# Design review: a nanobody against a Morganellaceae bacteriophage protein

The nanobody covers a patch of strands and adjoining loops on a bacteriophage protein from Morganellaceae. This surface mixes aliphatic and aromatic side chains with polar and charged ones, and includes residues from both ends of the target chain.

Target sequence: MLVEITLSPIPNQTTSFTIGTDLIDLTLESRLGNIFATVQKNGEYLVCNRICRNLSYICRWLVFVDIEGNTDPQYTGLGSRYKLVWNDEI

Starting nanobody sequence: EVQLVESGGGLVQPGGSLTLSCAASGFVSSNNIMAWYRQAPGKKRELVAAIFGKGSTIYMDSVKGRFTISRDNAKNSVYLQMNSLRAEDTAVYYCARHPFEPGEKDSWGQGTLVTVSS

Predicted structure:
Amino acid sequence: MLVEITLSPIPNQTTSFTIGTDLIDLTLESRLGNIFATVQKNGEYLVCNRICRNLSYICRWLVFVDIEGNTDPQYTGLGSRYKLVWNDEI
Amino acid sequence: EVQLVESGGGLVQPGGSLTLSCAASGFVSSNNIMAWYRQAPGKKRELVAAIFGKGSTIYMDSVKGRFTISRDNAKNSVYLQMNSLRAEDTAVYYCARHPFEPGEKDSWGQGTLVTVSS
């Protein structure tokens, strides 16, 4: 199942969502034109300050997609050009 | 080291169909997201479609309903079925393998030309 995670086009944000019985906490931080992700699953860190690249997994289920080209996510395009998707079909 | 080779491009009239193939030599796993991109002269390279290891797909809006990406893991191949072709679909089409780890680089084919013209 492929699910889009709702994001706002702002430099820094924290959001939570549930996948099955797991609570996912996601923090996105913009630094020097790159977005870095910190992901917790049920309070346990999966990745800390992971750089986000187009179509390369942040962690097992979570990936950014540039729906227009092959560029890495920028905060001004979050939720529009740059979509964050969760895919349990790994 | 993965090498990607595209084939199936050519000249076709508007409304026609083509199937592009991408054969990979070397390791491609279900963790790799595979994609087709295209680049028309004077334009930036754009995503056409992407396919996840177990078959989930993403398409650019302008090709939804006309193009279908598919993947045959046993043959280490990716395909793009293009129907109802339009002049604006004219481009060099590239197959790409996106790495699982963000520190690794994408792999790209050399491209196959699709020309849609009367």
């Amino acid at each position: 199942m492929l699910v889009e995670i709702t994001l706002s086009p702002i430099p820094n944000q924290t959001t939570s969502f549930t996948i099955g019985t797991d609570l996912i906490d996601l923090t996105l931080e913009s630094r020097l034109g790159n977005i870095f992700a910190t992901v917790q699953k049920n309070g346990e860190y999966l990745v800390c300050n992971r750089i986000c690249r187009n179509l390369s997994y942040i962690c097992r289920w979570l990936v950014f997609v540039d729906i227009e080209g092959n560029t890495d996510p920028q905060y001004t395009g979050l939720g529009s050009r740059y979509k964050l998707v969760w895919n349990d079909e790994i | 080291e993965v090498q990607l080779v595209e084939s199936g491009g050519g000249l076709v009239q508007p409304g026609g169909s083509l199937t592009l193939s991408c054969a990979a030599s070397g390791f491609v796993s279900s963790n790799n997201i595979m994609a087709w991109y295209r680049q028309a002269p004077g334009k930036k390279r754009e995503l056409v479609a992407a396919i996840f290891g177990k078959g989930s797909t993403i398409y650019m809006d302008s090709v939804k309903g006309r193009f279908t990406i598919s993947r045959d893991n046993a043959k280490n191949s990716v395909y793009l079925q293009m129907n109802s072709l339009r002049a604006e679909d004219t481009a060099v089409y590239y197959c790409a393998r996106h790495p699982f780890e963000p520190g690794e680089k994408d792999s790209w084919g050399q491209g196959t030309l699709v020309t849609v013209s009367s």

All structures and effects on binding are computed, and none has been tested experimentally. Numbering is sequential along each chain and follows no antibody scheme. Target residues are labeled as such, and all others belong to the nanobody.

At the start, Ile33 in CDR1 and Phe52 and Ile58 in CDR2 together cover target Leu2, Leu55, Tyr57, Val63 and Val65. CDR3 runs past target Ser56, while the framework meets target Glu68 and Asn70. Each variant is built on and compared with the reference, the best design up to that point.

## 1. Phe100 to Tyr

Our model suggests that Phe100 to Tyr, in CDR3, enhances recognition of the target. Both rings rest against target Tyr57, but a backbone hydrogen bond to target Ser56 gives way to one with the backbone of target Tyr57. The benefit may come from how the loop sits, since the added hydroxyl has no evident partner. This variant becomes the reference.

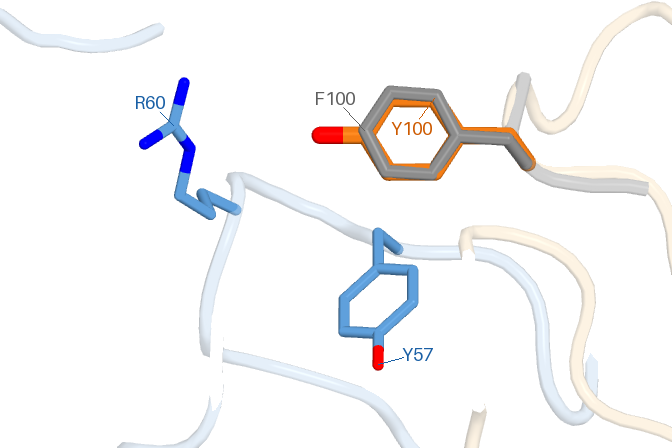
Phe100 to Tyr beside target Tyr57 and Arg60, with the old side chain in gray, the new one in orange and target residues in blue. Here and below, any dashes link polar atoms that lie close in one sampled model; the text follows the consensus of the predictions, so the two can differ.

## 2. Lys54 to Gly

Lys54 to Gly, in CDR2, is predicted to roughly preserve affinity. Lysine lies against target Glu89 and hydrogen-bonds to the backbone of target Ile90. Glycine bonds to that backbone through its own, although Ser56 loses contact with target Leu2. The lysine side chain appears dispensable, but the reference stays unchanged.

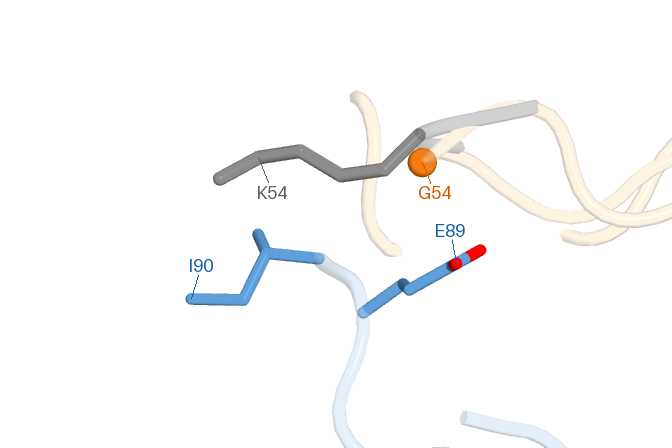
Lys54 to Gly beside target Glu89 and Ile90.

## 3. Lys54 to Ser, Ser56 to Gly, Tyr100 to Leu

For predicted binding, combining Lys54 to Ser, Ser56 to Gly and Tyr100 to Leu is strongly detrimental. In the reference, these positions engage target Leu2, Tyr57, Glu89 and Ile90. The variant cannot be placed reliably on the target, so its contacts offer no explanation and no single mutation can be blamed. It is set aside.

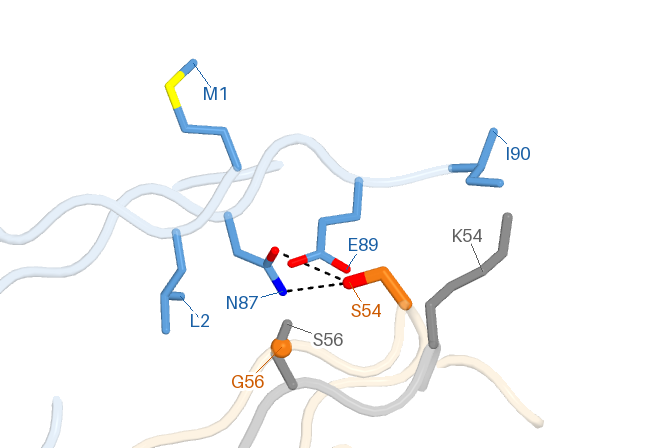
Lys54 to Ser and Ser56 to Gly near target Met1, Leu2, Asn87, Glu89 and Ile90.

## 4. Phe52 to Tyr, Ser56 to Thr, Tyr100 to His

With Phe52 to Tyr, Ser56 to Thr and Tyr100 to His, modeled affinity worsens. The more polar ring at 52 exchanges target Val63 for target Ile90. Thr56 keeps target Leu2 and reaches target Asn87, but loses the hydrogen bond to target Glu89. His100 still meets target Tyr57, without the backbone bond. Any of these losses could contribute, and the reference stands.

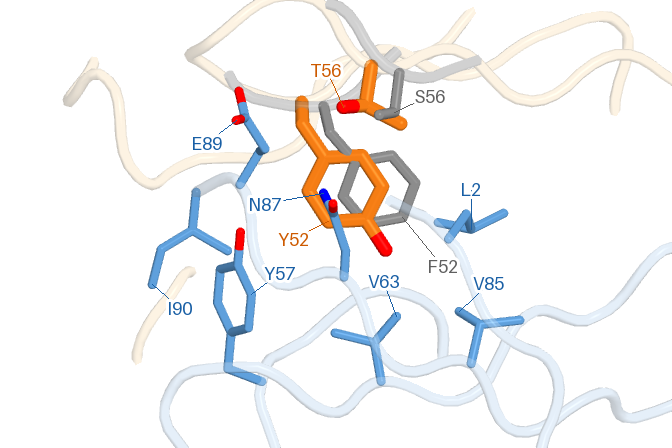
Phe52 to Tyr and Ser56 to Thr among target residues including Leu2, Val63, Asn87 and Glu89.

## 5. Ile33 to Leu, Lys54 to His, Gly55 to Asn

For Ile33 to Leu, Lys54 to His and Gly55 to Asn, the model expects binding to fall sharply. Isoleucine spans target Leu55, Tyr57 and Val63, whereas leucine retains only target Leu55. His54 and Asn55 merely graze the target's C-terminus, and framework Leu47 loses its backbone bond to target Glu68. Side-chain branching at 33 may matter, though this discarded variant does not isolate it.

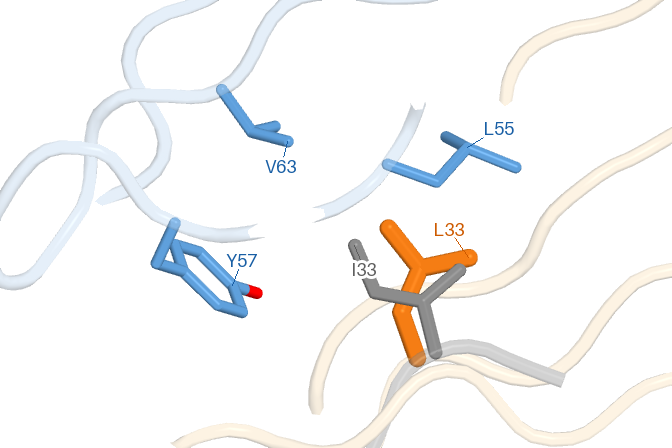
Ile33 to Leu beside target Leu55, Tyr57 and Val63.

## 6. Thr57 to Leu

Our model suggests that Thr57 to Leu, in CDR2, hinders recognition. Either side chain makes only glancing contact with target Leu2, while in CDR3, Pro102 loses target Arg50. The local contacts do not explain the decline. Threonine is retained.

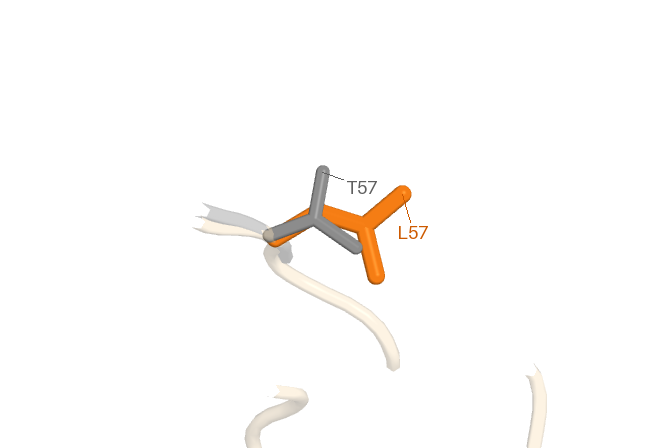
Thr57 to Leu, with no target residue near enough to be drawn.

## 7. Asn31 to Trp, Gly55 to Arg, Glu101 to Val

Asn31 to Trp, Gly55 to Arg and Glu101 to Val are together predicted to leave affinity about level with the reference. The large Trp31 ring reaches target Arg60 and Ile90, while Arg55 stays peripheral. Valine removes the salt bridge between Glu101 and target Arg50, and Tyr100 loses its backbone bond to target Tyr57. Gains and losses plausibly cancel, and the mutations are not kept.

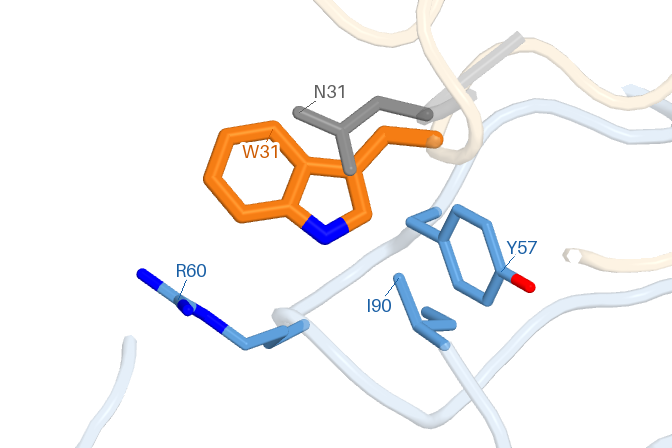
Asn31 to Trp near target Tyr57, Arg60 and Ile90.

## 8. Ile33 to Thr, Ile58 to Thr, Tyr100 to Leu

For computed binding, the set of Ile33 to Thr, Ile58 to Thr and Tyr100 to Leu is highly detrimental. Thr33 gives up target Tyr57 and Val63, Thr58 loses target Leu2 and scarcely reaches target Val65, and Leu100 only brushes target Tyr57. The backbone bond from Leu47 to target Glu68 also disappears. Small, polar threonines probably cover this hydrophobic surface poorly, but their effects cannot be separated from that of Leu100. The reference is unchanged.

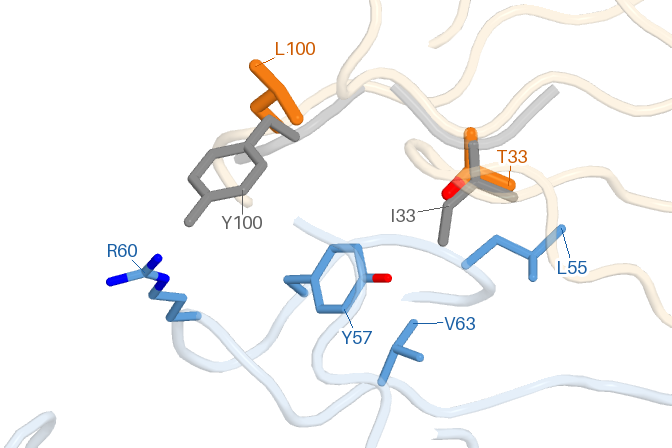
Ile33 to Thr and Tyr100 to Leu near target Leu55, Tyr57, Arg60 and Val63.

## 9. Gly53 to Ala

With Gly53 to Ala, in CDR2, predicted affinity is essentially maintained. Neither residue contacts the target consistently. Elsewhere, Tyr100 gains target Ile90 and Pro102 loses target Arg50. The extra methyl group seems tolerated, but the reference keeps glycine.

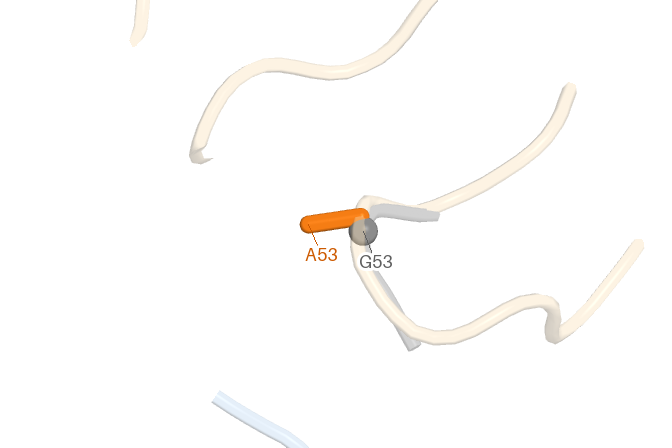
Gly53 to Ala, with no target residue close enough to appear.

## 10. Asn31 to Tyr, Lys54 to Gly, Glu101 to Asp

For Asn31 to Tyr, Lys54 to Gly and Glu101 to Asp, the model expects binding to rise. Tyr31 settles against target Ile90, where asparagine hardly engaged the target. Tyr100 gains a hydrogen bond to the backbone of target Arg60, and Pro102 adds target Ser56.

These gains apparently outweigh the lost salt bridge from 101 to target Arg50, fainter contact at 54 and the separation of Phe52 from target Tyr57. The credit belongs to the combination, which becomes the reference.

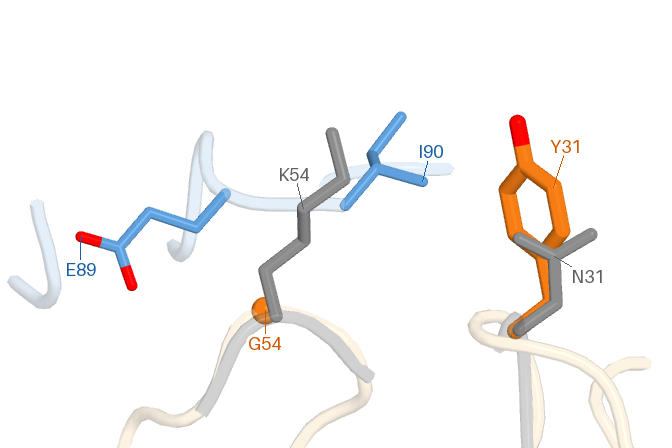
Lys54 to Gly and Asn31 to Tyr near target Glu89 and Ile90.

## 11. Phe52 to Arg

Our model suggests that Phe52 to Arg severely hinders recognition. Phenylalanine sits among the target's strand residues Leu2, Val63, Val85 and Asn87. Arginine forms hydrogen bonds to target Tyr57 and the backbones of target Arg60 and Asn87, but abandons the leucine and valines. Leu47 also parts from target Ile67 and Glu68. Polar bonds seem a poor exchange for the ring's hydrophobic fit, and Phe52 stays.

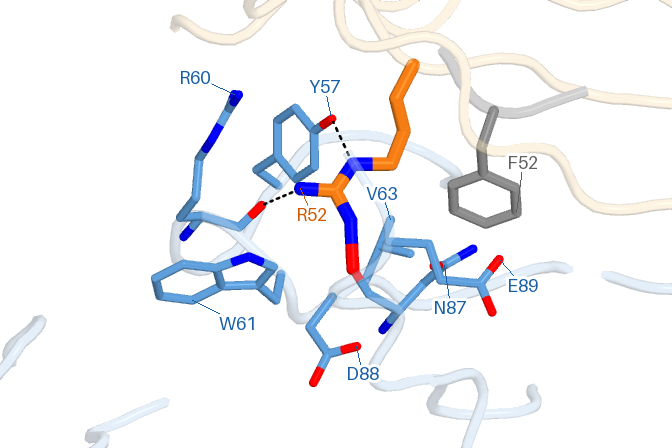
Phe52 to Arg among target residues including Tyr57, Arg60, Val63 and Asn87.

## 12. His98 to Trp, Pro99 to Leu, Pro102 to Gln

His98 to Trp, Pro99 to Leu and Pro102 to Gln, all in CDR3, are together predicted to reduce affinity. Trp98 keeps target Leu55 and adds a hydrogen bond to the backbone of target Asn54. However, Leu99 loses the backbone bond to target Ser56, and Gln102 leaves target Arg50, Ile51, Arg53 and Ser56. Asp106 and Trp108 both release target Asn70. Removing the prolines may loosen the loop, and the variant is dropped.

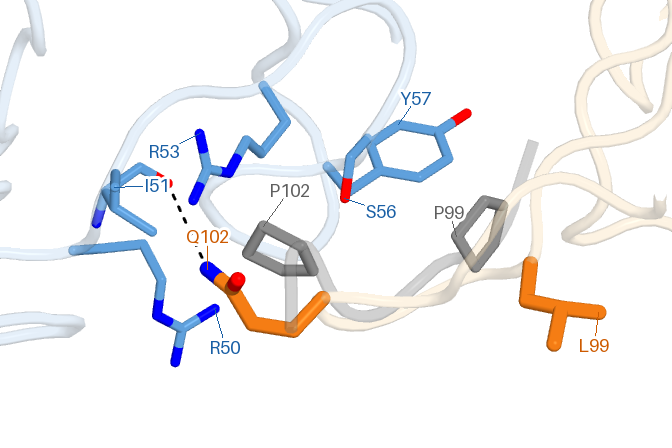
Pro102 to Gln and Pro99 to Leu near target Arg50, Ile51, Arg53, Ser56 and Tyr57.

## 13. Pro102 to Asp

For modeled binding, Pro102 to Asp is detrimental. Despite its negative charge, aspartate forms no salt bridge with the target arginines that proline touched, and only skims target Arg50. Tyr100 also loses its hydrogen bonds to the backbones of target Tyr57 and Arg60. Proline, which is retained, may therefore supply both direct packing and a useful loop shape.

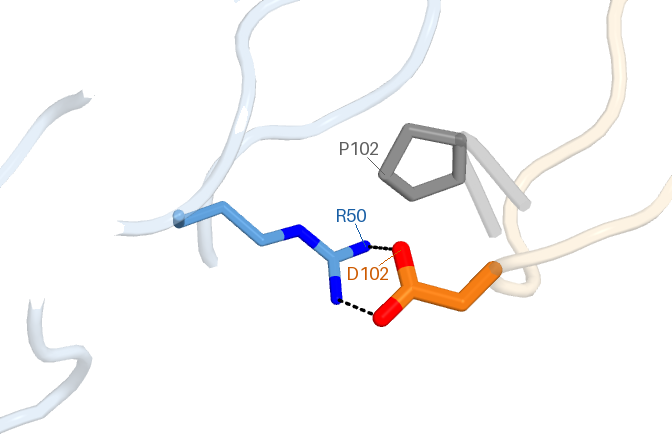
Pro102 to Asp beside target Arg50, with the old binder superimposed on the new pose.

## 14. Pro99 to Asp, Asp101 to Glu, Pro102 to Asp

With Pro99 to Asp, Asp101 to Glu and Pro102 to Asp, computed affinity worsens. Asp99 preserves the backbone bond to target Ser56, and position 101 remains marginal. Asp102 holds only target Arg50, while Tyr100 loses both its packing and its backbone bond with target Tyr57. This again fits a role for proline in shaping CDR3, and the reference stands.

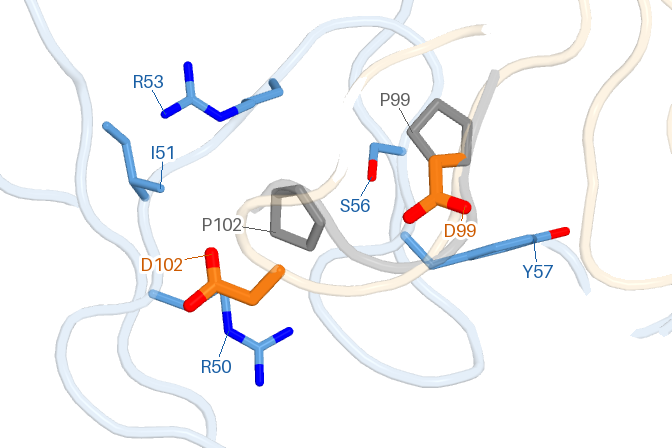
Pro102 to Asp and Pro99 to Asp near target Arg50, Ile51, Arg53, Ser56 and Tyr57.

## 15. Tyr31 to Phe, Phe52 to Ile, Ser56 to Leu

For Tyr31 to Phe, Phe52 to Ile and Ser56 to Leu, the model expects binding to fall steeply. Ile52 retains only target Asn87. Leu56 adds target Val85 but forfeits serine's hydrogen bond to target Glu89, and Phe31 moves from target Ile90 to target Tyr57 and Glu89. The whole nanobody shifts, breaking framework contacts with target Asn54, Ile67 and Glu68. A poorer CDR2 fit could be responsible, and none of the mutations is kept.

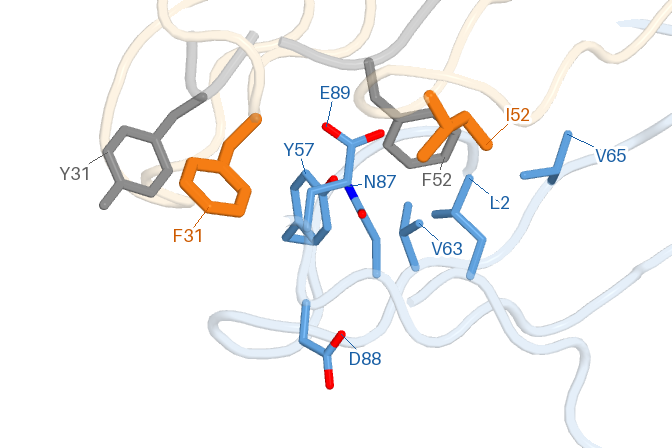
Phe52 to Ile and Tyr31 to Phe among target residues including Leu2, Tyr57, Val63, Asn87 and Glu89.

## 16. Tyr31 to Phe, Ile33 to Arg, Pro102 to Ala

Our model suggests that Tyr31 to Phe, Ile33 to Arg and Pro102 to Ala together greatly hinder recognition. Arg33 lies along target Leu55, Ser56 and Tyr57 and bonds to the backbone of target Leu55, but loses target Val63. Phe31 lacks the contact with target Ile90, and Ala102 keeps only target Arg53. A charge on a hydrophobic patch may compound the thinner packing. The reference is retained.

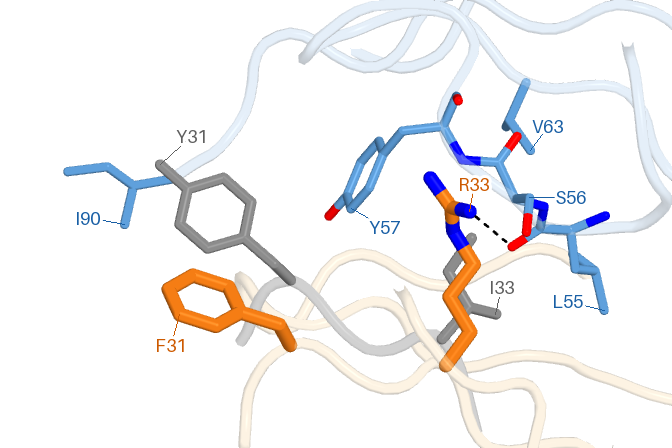
Ile33 to Arg and Tyr31 to Phe near target Leu55, Ser56, Tyr57, Val63 and Ile90.

## 17. Asn32 to Asp, Gly53 to Ala, Tyr100 to Leu

Compared with the reference, the variant with Asn32 to Asp, Gly53 to Ala and Tyr100 to Leu is predicted to have enhanced affinity. Ala53 touches target Ile90 and forms a backbone hydrogen bond to target Asn87. New hydrogen bonds also join the Tyr31 backbone to target Tyr57, and Ser56 to the backbone of target Met1. Leu100 stays against target Tyr57 without tyrosine's hydrogen bonds, and position 32 has no stable contact before or after.

Ala53 alone is neutral in variant 9, and Leu100 appears in the unfavorable variants 3 and 8, so the benefit may depend on the surrounding sequence. All three mutations enter the reference.

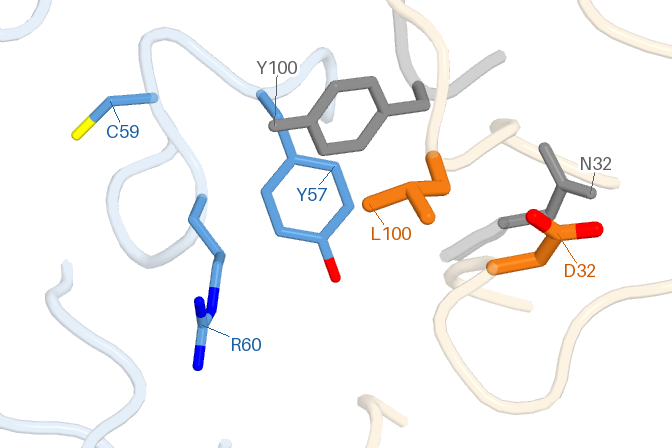
Tyr100 to Leu and Asn32 to Asp near target Tyr57, Cys59 and Arg60.

## 18. Phe52 to Trp

With Phe52 to Trp, predicted affinity worsens greatly. The larger ring keeps target Leu2 and Leu55 and adds target Val63, Val65, Val85 and Asn87. Yet Ala53 loses its hydrogen bond to target Asn87, as does Ser56 to target Met1. The indole may win its broader contact by displacing the rest of CDR2. Phenylalanine stays.

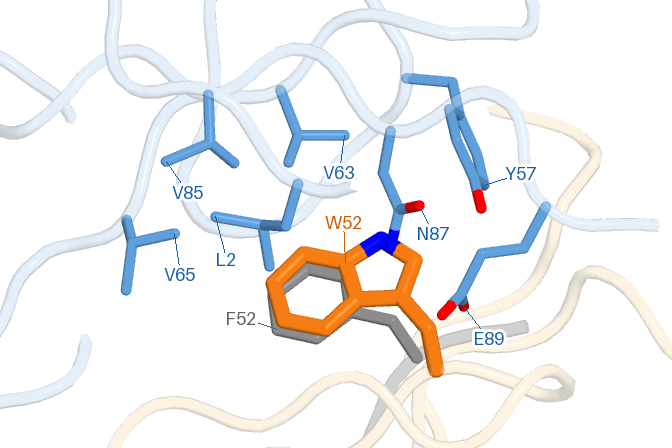
Phe52 to Trp among target residues including Leu2, Val63, Val65, Val85 and Asn87.

## The final design and what the predictions favor

Variant 17 is the best overall and is predicted to bind far better than the start. It differs by Asn31 to Tyr, Asn32 to Asp, Gly53 to Ala, Lys54 to Gly, Phe100 to Leu and Glu101 to Asp.

Final nanobody sequence: EVQLVESGGGLVQPGGSLTLSCAASGFVSSYDIMAWYRQAPGKKRELVAAIFAGGSTIYMDSVKGRFTISRDNAKNSVYLQMNSLRAEDTAVYYCARHPLDPGEKDSWGQGTLVTVSS

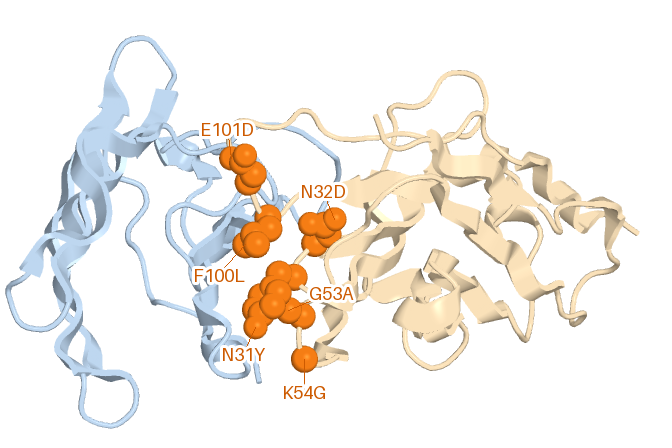
The final complex, with the target in pale blue, the nanobody in pale orange and side chains that differ from the start as orange spheres.

The predictions favor closely fitted hydrophobic cover for target Leu2, Leu55, Tyr57, Val63 and Val65, supplied by Ile33, Phe52 and Ile58. The evidence is firmest for phenylalanine at 52, where arginine and tryptophan each carry a large penalty alone. Support for the isoleucines comes only from combined mutations.

Around this center, the favored design has an aromatic Tyr31 and a small Ala53 against target Ile90, and a small, hydrogen-bonding Ser56 near the target's N-terminus. His98 meets target Leu55, and position 100 meets target Tyr57 with tyrosine or, in a suitable background, leucine. Framework Tyr37, Leu47 and Trp108 hold the target loop from Ile67 to Asn70. Neither lysine at 54 nor a salt bridge from 101 appears necessary.

The models favor keeping Thr57 and Pro102, although neither is a main contact in the final complex. They disfavor charge or extra bulk at 52, variants with polar replacements for the central isoleucines, and added contact that comes at the expense of neighboring backbone hydrogen bonds.